Designing a minibinder against a bacterial CHC2-type zinc finger protein

A phenylalanine near the start of a helix marks the binding site on this bacterial zinc finger CHC2-type domain-containing protein. Beside it lie a helix rich in basic residues and a stretch of beta strands. All structures here are models of target and binder together, and every binding outcome is a prediction drawn from them, with nothing measured.

Target sequence: MSGTLSKQHLRELRNRIEIIPLIADVLEIITKTHDGRFRFMCPQCHDFDTAVNTDTNLARCFRCERNFNPIDMVMTVKRYSFMQAVRFLEPVLHRVVAHTENKDRIHSENHRTYA

Starting binder, 94 residues: NLPPLTEAEREEIMRKYKPAREALNKAFGYMFKGDKAGVKAAIKEFIKKLKETNPKLGEKIKKAADEGYAAGEDIYDILDDVRFLFYDLIERER

The predicted pose of the binder on its target:
Amino acid sequence: MSGTLSKQHLRELRNRIEIIPLIADVLEIITKTHDGRFRFMCPQCHDFDTAVNTDTNLARCFRCERNFNPIDMVMTVKRYSFMQAVRFLEPVLHRVVAHTENKDRIHSENHRTYA
Amino acid sequence: NLPPLTEAEREEIMRKYKPAREALNKAFGYMFKGDKAGVKAAIKEFIKKLKETNPKLGEKIKKAADEGYAAGEDIYDILDDVRFLFYDLIERER
């Protein structure tokens, strides 16, 4: 693991990259909303019998019985190796971290202003 | 450093490790449901299947999992760590 990745970095990739925007916006997988439930086209079997659990940041295809974290999703969609998928997700993580830091600054200033 | 696996090489690796990969996916199925005890049991099954296929890799994965348990790490993080190590190791062996 020397020189490129730590356990903590991999955990950030898995946890901080929300799987719904990854599916819909980054990977541009075909999605639909049915009765308020997010559905995506399974990248393996193309079926829509799918769901996301935002508490665990996982997607599942019930037809294939496959589960996808953000890294799995990239590996399957792009046909990347694990390390290729990690490299793909690094700039995505960087954008998420930068956005979060900006939101925290604005939120903190707003609280002080109205207090 | 290593050239990318060919399609045929990847298919052979996927077939060779199919029992281990199925146990690993089952662990993520338990995670999807929020069942931490199921995740832990399925990691055990993954290591068992992996040792049956490749004892050296199975011992490396077991060591990594045991280190996480001893450190009190979250079971979901341990699962992801062993998955990373598994894919890294099987891609290096061929």
């Amino acid at each position: 693991m020397s020189g490129t990745l730590s356990k903590q970095h991999l955990r950030e990739l898995r946890n901080r990259i929300e799987i719904i925007p990854l599916i819909a916006d980054v990977l541009e997988i075909i999605t639909k909303t049915h009765d308020g439930r997010f559905r995506f086209m399974c990248p393996q079997c193309h079926d829509f019998d799918t769901a996301v659990n935002t508490d665990t940041n996982l997607a599942r295809c019930f037809r294939c019985e496959r589960n996808f974290n953000p890294i799995d999703m990239v590996m399957t969609v792009k046909r990347y190796s694990f390390m290729q998928a990690v490299r793909f997700l690094e700039p995505v993580l960087h954008r998420v971290v930068a956005h979060t830091e900006n939101k925290d600054r604005i939120h903190s200033e707003n609280h002080r202003t109205y207090a | 450093n290593l050239p990318p696996l060919t399609e045929a090489e990847r298919e052979e690796i996927m077939r060779k490790y199919k029992p281990a990969r199925e146990a690993l996916n089952k662990a993520f199925g338990y995670m999807f449901k929020g069942d931490k005890a199921g995740v832990k049991a399925a990691i055990k099954e993954f290591i068992k299947k992996l040792k049956e296929t490749n004892p050296k890799l199975g011992e490396k994965i077991k060591k990594a999992a045991d280190e996480g348990y001893a450190a009190g790490e979250d079971i979901y993080d341990i699962l992801d760590d062993v998955r990373f190590l598994f894919y890294d190791l099987i891609e290096r062996e061929r």

At the start, binder helix 1 lies along the target's strands, placing N25, F28, M31 and F32 against them. From helix 4, binder F84 and Y87 meet that phenylalanine, target F82, while binder D77, D80 and D81 face the basic helix. Every change below is made in the binder.

Round 1 makes I78V in helix 4, which is predicted to strengthen binding. Neither isoleucine nor valine holds a steady contact with the target here. Elsewhere, binder E91 comes to rest on target S81, and binder R10 nears the like-charged target R79. The contacts give no direct explanation, though a smaller side chain may let the helix settle differently. V78 enters the running best.

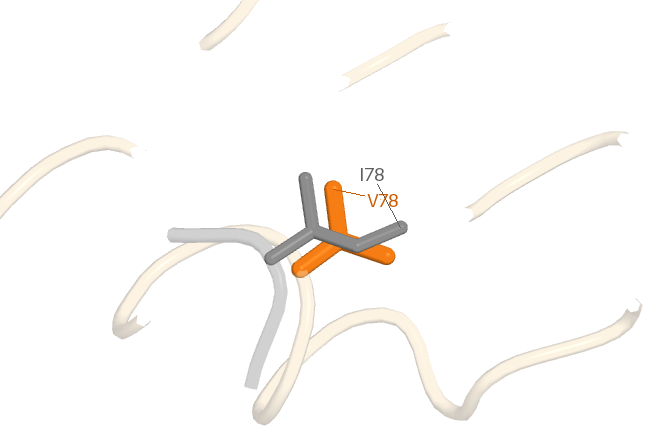
I78V, with no target residue near enough to draw; close-ups show the old side chain in gray, the new in orange and target residues in blue. The close-ups each come from a single predicted structure, whose polar contacts are dashed; the description keeps to bonds found in a majority of the models.

Round 2 tries M31Q in helix 1, and predicted affinity is lower. Methionine lies against target T56 and L58, whereas glutamine reaches only L58, and binder N25 loses some of its hydrogen bonding. A polar amide probably covers this patch less well than a greasy side chain. M31 stays.

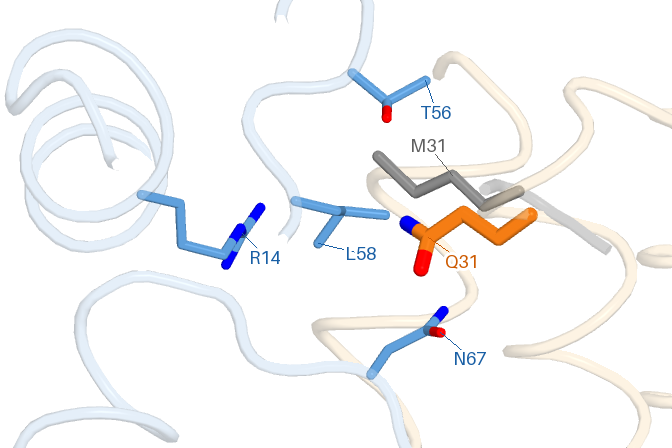
M31Q with target R14, T56, L58 and N67.

In round 3, D80E in helix 4 is predicted to weaken binding. Glutamate still leans on target R14 and hydrogen bonds to target N69, but the salt bridge to R14 is gone. The charge is the same, so the extra methylene likely puts the carboxylate out of position. Aspartate is retained.

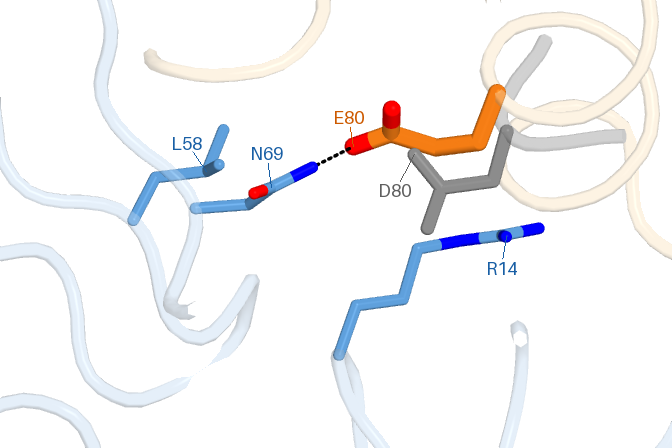
D80E with target R14, L58 and N69.

Round 4 pairs N25F in helix 1 with Y87F in helix 4, and is predicted to destabilize the complex greatly. No reliable binding arrangement emerges. Binder N25 had hydrogen bonded to target N67 and the backbone of target E65, which a phenyl ring cannot do. Binder Y87, against target M75 and F82, loses only its hydroxyl. The first looks the harsher change, but they are not tested apart, and both are dropped.

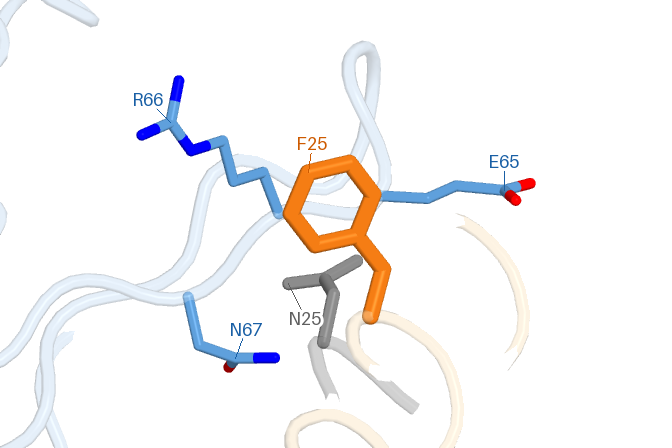
N25F with target E65, R66 and N67.

Round 5 makes F32L in helix 1, and predicted affinity is far lower. The phenylalanine spreads over target A51, V52, N53, L58, A59 and R60, and its backbone hydrogen bonds to N53. With leucine, the model cannot place the binder with confidence. Hydrophobicity alone seems insufficient on a strand surface that suits a broad, flat ring. F32 stays.

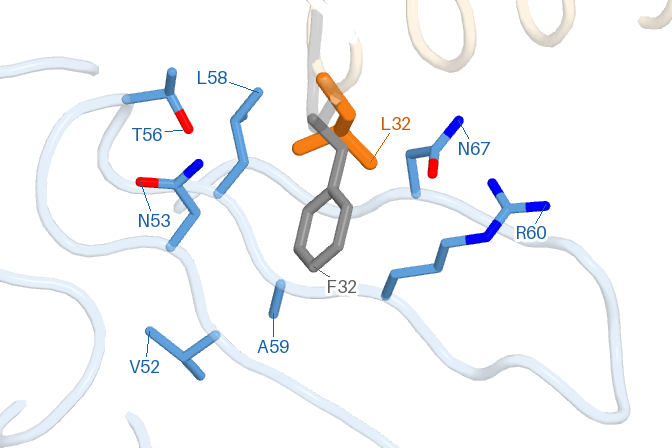
F32L with target V52, N53, T56, L58, A59, R60 and N67.

Round 6 combines M31A with the loop change E73Q, and is predicted to weaken binding sharply. Alanine only grazes the target T56 and L58 patch that methionine covered, and neutral glutamine gives up the salt bridges to target K7 and R11. Binder Y87 also slips off target M75. Lost packing and lost charge may both contribute, and neither change is kept.

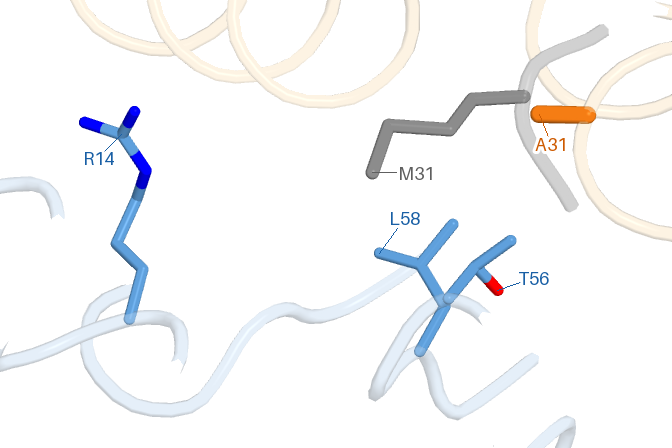
M31A with target R14, T56 and L58.

F84Q, in helix 4, is the change in round 7, and it is predicted to destabilize the complex. The ring had nestled against target L10 and F82, while glutamine hardly reaches F82. A polar side chain is probably a poor partner for these nonpolar residues, so F84 remains.

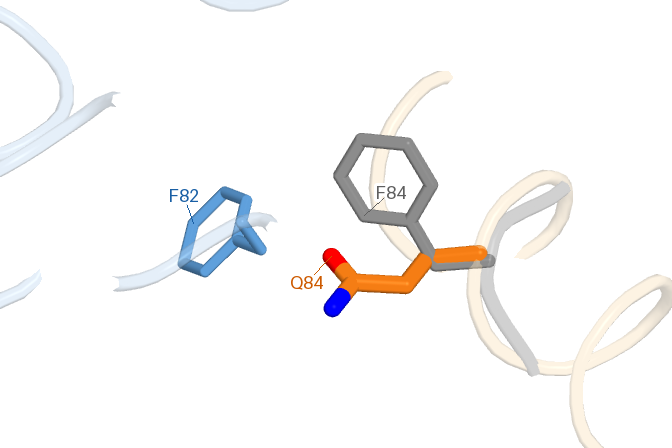
F84Q with target F82, the old binder laid onto the new pose.

Round 8 tests F32R, for which predicted affinity drops steeply. The ring's broad contact with the strands gives way to a complex too uncertain to interpret. Arginine lacks the phenyl ring's shape and would bring positive charge close to target R60, either of which could be responsible. The running best is unchanged.

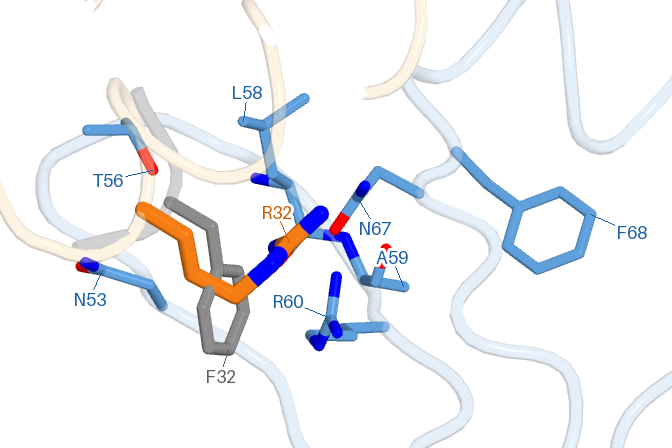
F32R laid onto the earlier design's pose, with target N53, T56, L58, A59, R60, N67 and F68.

Round 9 brings R10E and F28E in helix 1 together with F84I, and the set is predicted to weaken binding. Binder E10 removes the like-charge pairing with target R79 but finds no steady partner. Binder E28 hydrogen bonds to target N67 yet leaves target L58, and binder N25 loses several hydrogen bonds. Binder I84 keeps target F82 but not L10. The lost aromatic packing may outweigh the polar gains, though the changes cannot be separated. None is carried forward.

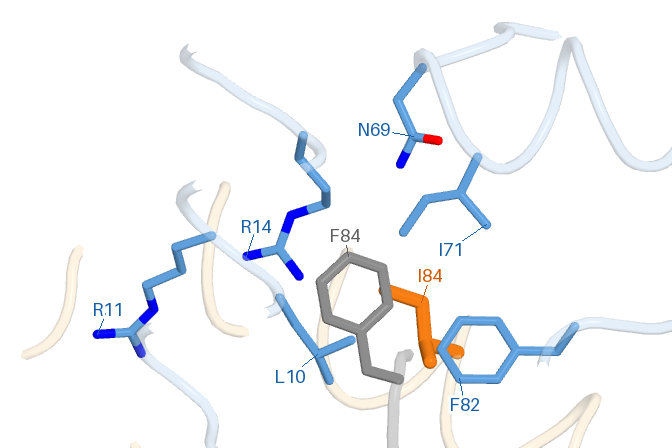
F84I with target L10, R11, R14, N69, I71 and F82.

With D77W and E91L, both in helix 4, round 10 gives lower predicted affinity. Tryptophan still rests on target R11 but cannot keep the aspartate's salt bridge to target R14. Leucine loses the glutamate's hold on target S81 and F82, including a hydrogen bond to the F82 backbone. The binder also shifts on the target, which further blurs the cause. Both changes are set aside.

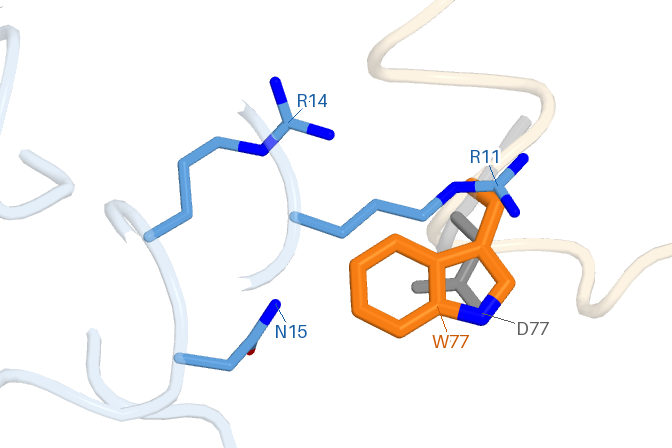
D77W with target R11, R14 and N15.

Round 11 makes M31G and D77S, a pair predicted to destabilize the complex severely. Glycine leaves target T56 and L58 nearly uncovered and may also loosen helix 1. Serine hydrogen bonds to target R11 but loses the salt bridge to target R14. Both of the binder's contact helices give something up, so the cost may be shared. The pair is discarded.

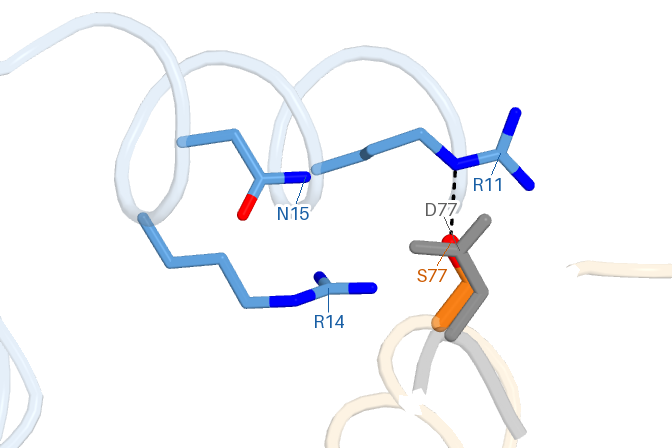
D77S with target R11, R14 and N15.

Round 12 combines F28S and F32M, and predicted affinity is much lower. These rings sit a turn apart, both touching target L58, and without them the model finds no trustworthy placement. The result fits the other replacements of F32, so it says little about F28 alone. Both phenylalanines stay.

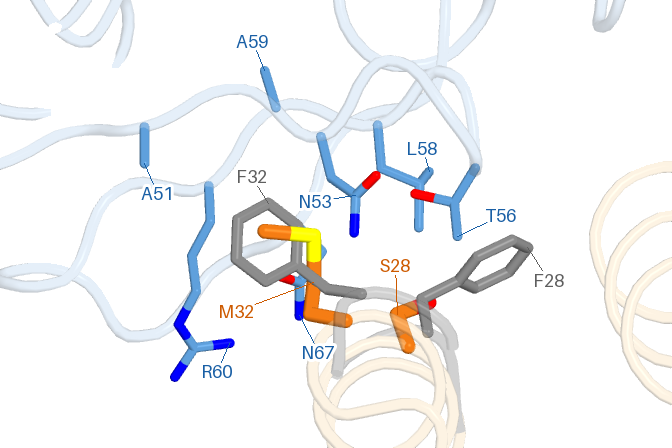
F32M and F28S with target A51, N53, T56, L58, A59, R60 and N67.

Round 13 makes K18A and K33F in helix 1 and K63A in helix 3, which together are predicted to strengthen binding greatly. None of the lysines had a steady target contact, and neither do the alanines. Binder F33, however, lies against target R60 and F62, extending the aromatic patch beside binder F32. Binder R10 also gains contact with target S81, and binder N25 with target R66. The new ring is the most visible explanation, but shedding positive charge may also help against this basic site. All three join the running best.

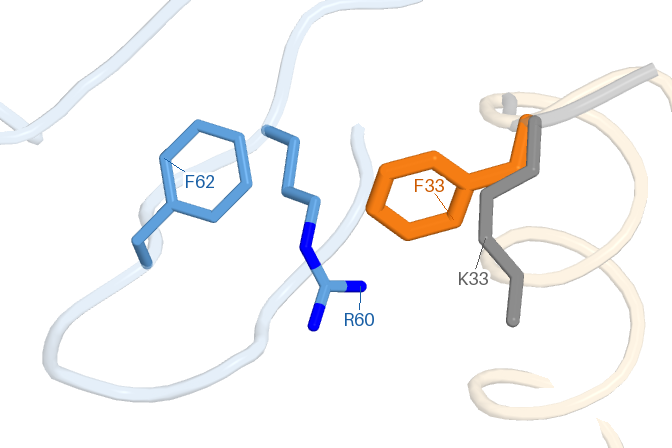
K33F with target R60 and F62.

In round 14, F32H is predicted to weaken binding by a wide margin. The phenylalanine's contacts, which now include target F62, give way once more to an unreliable model. Histidine is aromatic but smaller and more polar, suggesting that this spot needs size, flatness and nonpolar character together. F32 is kept.

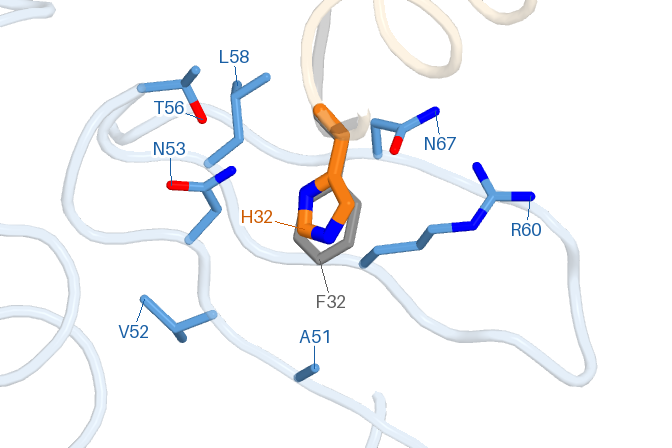
F32H with target A51, V52, N53, T56, L58, R60 and N67.

Round 15 pairs F33A with E91K, and predicted affinity is lower. Alanine abandons target R60 and F62 and only brushes target N53. Lysine loses the glutamate's packing on target S81 and F82 and its hydrogen bonds to the backbone of target F82 and M83. Either loss could matter, so this does not isolate the value of F33. Neither change is adopted.

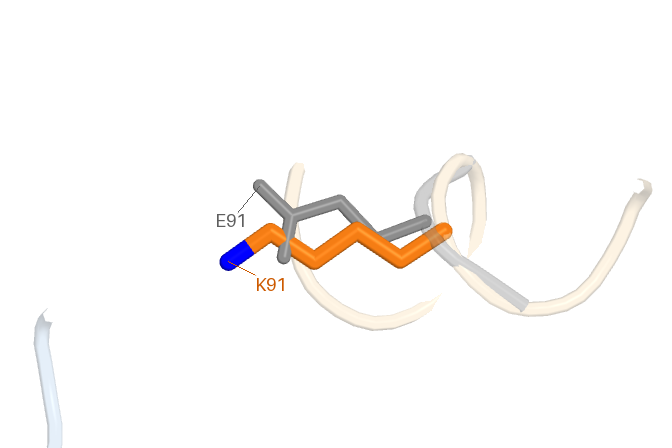
E91K, the old binder laid onto the new pose, with no target residue near enough to draw.

Round 16 makes E91R alone, which is predicted to destabilize the complex greatly. Arginine holds none of the glutamate's contacts. Target F82 and M83 begin a helix, where free backbone NH groups and the helix dipole generally welcome a carboxylate and probably disfavor a positive charge. E91 stays.

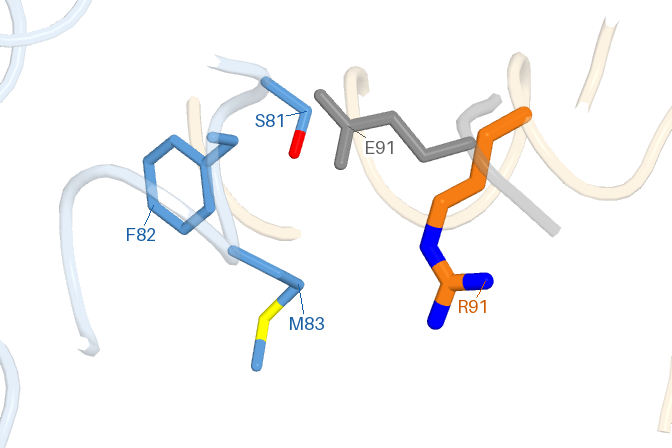
E91R with target S81, F82 and M83.

Round 17 makes V82L and R83S in helix 4, and predicted affinity is higher. Binder position 82 has no steady target contact before or after. Serine gives up the arginine's salt bridge to target D72 and its packing on target F82, and binder D77 loses its bridge to target R14. In return, binder F84 gains contact with target R11 and R14, and binder R10 hydrogen bonds to the backbone of target R79. Helix 4 may seat better, though neither change can be credited alone. Both pass into the running best.

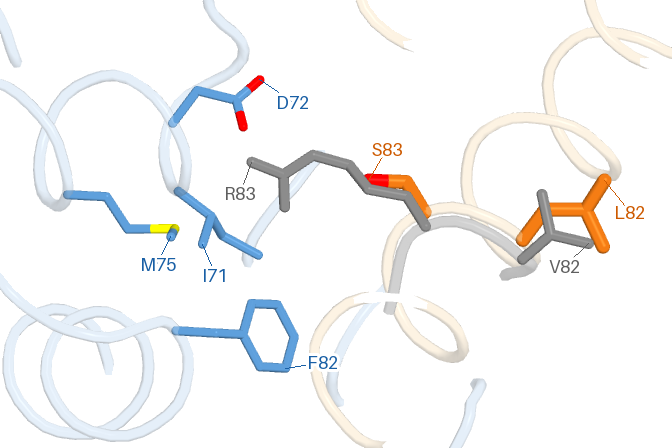
R83S and V82L with target I71, D72, M75 and F82.

Round 18 tries E91M, and predicted affinity is essentially unchanged. Methionine loses the backbone hydrogen bonds but stays on target S81 and F82 and reaches target M75. The added packing seems to offset the polar loss. Leucine made no steady contact here in round 10, so reach and flexibility may matter. The running best keeps E91.

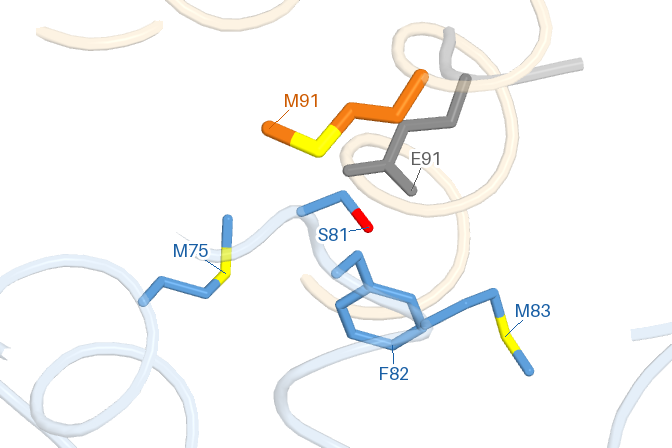
E91M with target M75, S81, F82 and M83.

Round 19 combines L5F in a loop, G29L in helix 1 and D80G, and is predicted to weaken binding sharply. Binder F5 loses the leucine's faint contact with target S81, and L29, like the glycine, only skims target R60 and N67. Binder G80 gives up both packing and the salt bridge at target R14. The binder shifts, and its R10 leaves target R79 and S81. Losing D80 is a plausible cause, in line with round 3, but is not isolated. All three are dropped.

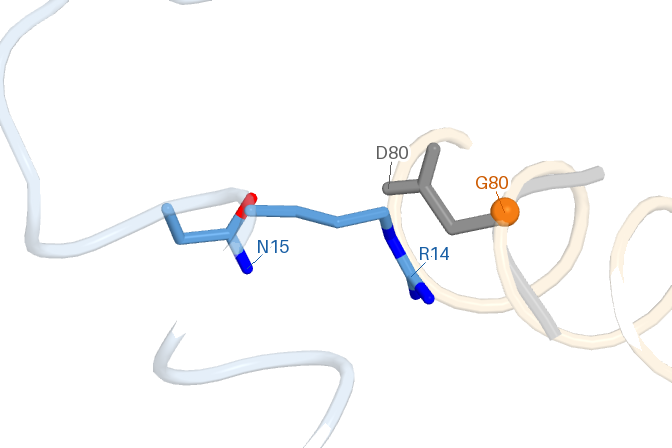
D80G with target R14 and N15.

The best design overall is that of round 17, carrying K18A, K33F, K63A, I78V, V82L and R83S. Its predicted affinity is far higher than at the start, and its interface is modeled with confidence.

Final binder: NLPPLTEAEREEIMRKYAPAREALNKAFGYMFFGDKAGVKAAIKEFIKKLKETNPKLGEKIKAAADEGYAAGEDIYDVLDDLSFLFYDLIERER

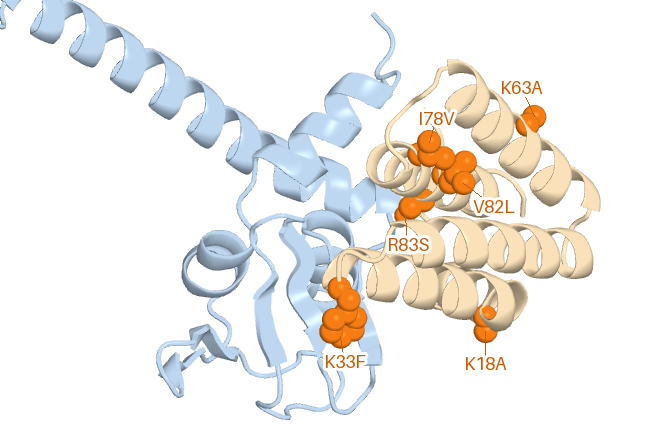
The whole final complex, target in pale blue and binder in pale orange, with side chains that differ from the start as orange spheres.

On the target's strands, the predictions favor phenylalanine at binder position 32 most clearly, since leucine, arginine and histidine each undo the modeled complex. They also favor methionine at 31, over target T56 and L58. The support for F28, for F33 against target R60 and F62, and for hydrogen bonding by N25 comes only from combined changes.

Along the basic helix, the predictions favor acidic side chains, especially the short aspartate at binder 80 facing target R14, with less direct evidence for E73 and D77. Around target F82, they favor phenylalanine at binder 84, beside the retained Y87, and glutamate or methionine at 91. Binder R83 and its salt bridge appear dispensable. The things to avoid are shrinking the nonpolar contact residues or making them polar, stripping acids from the face that meets the basic helix, and putting a positive charge at binder position 91.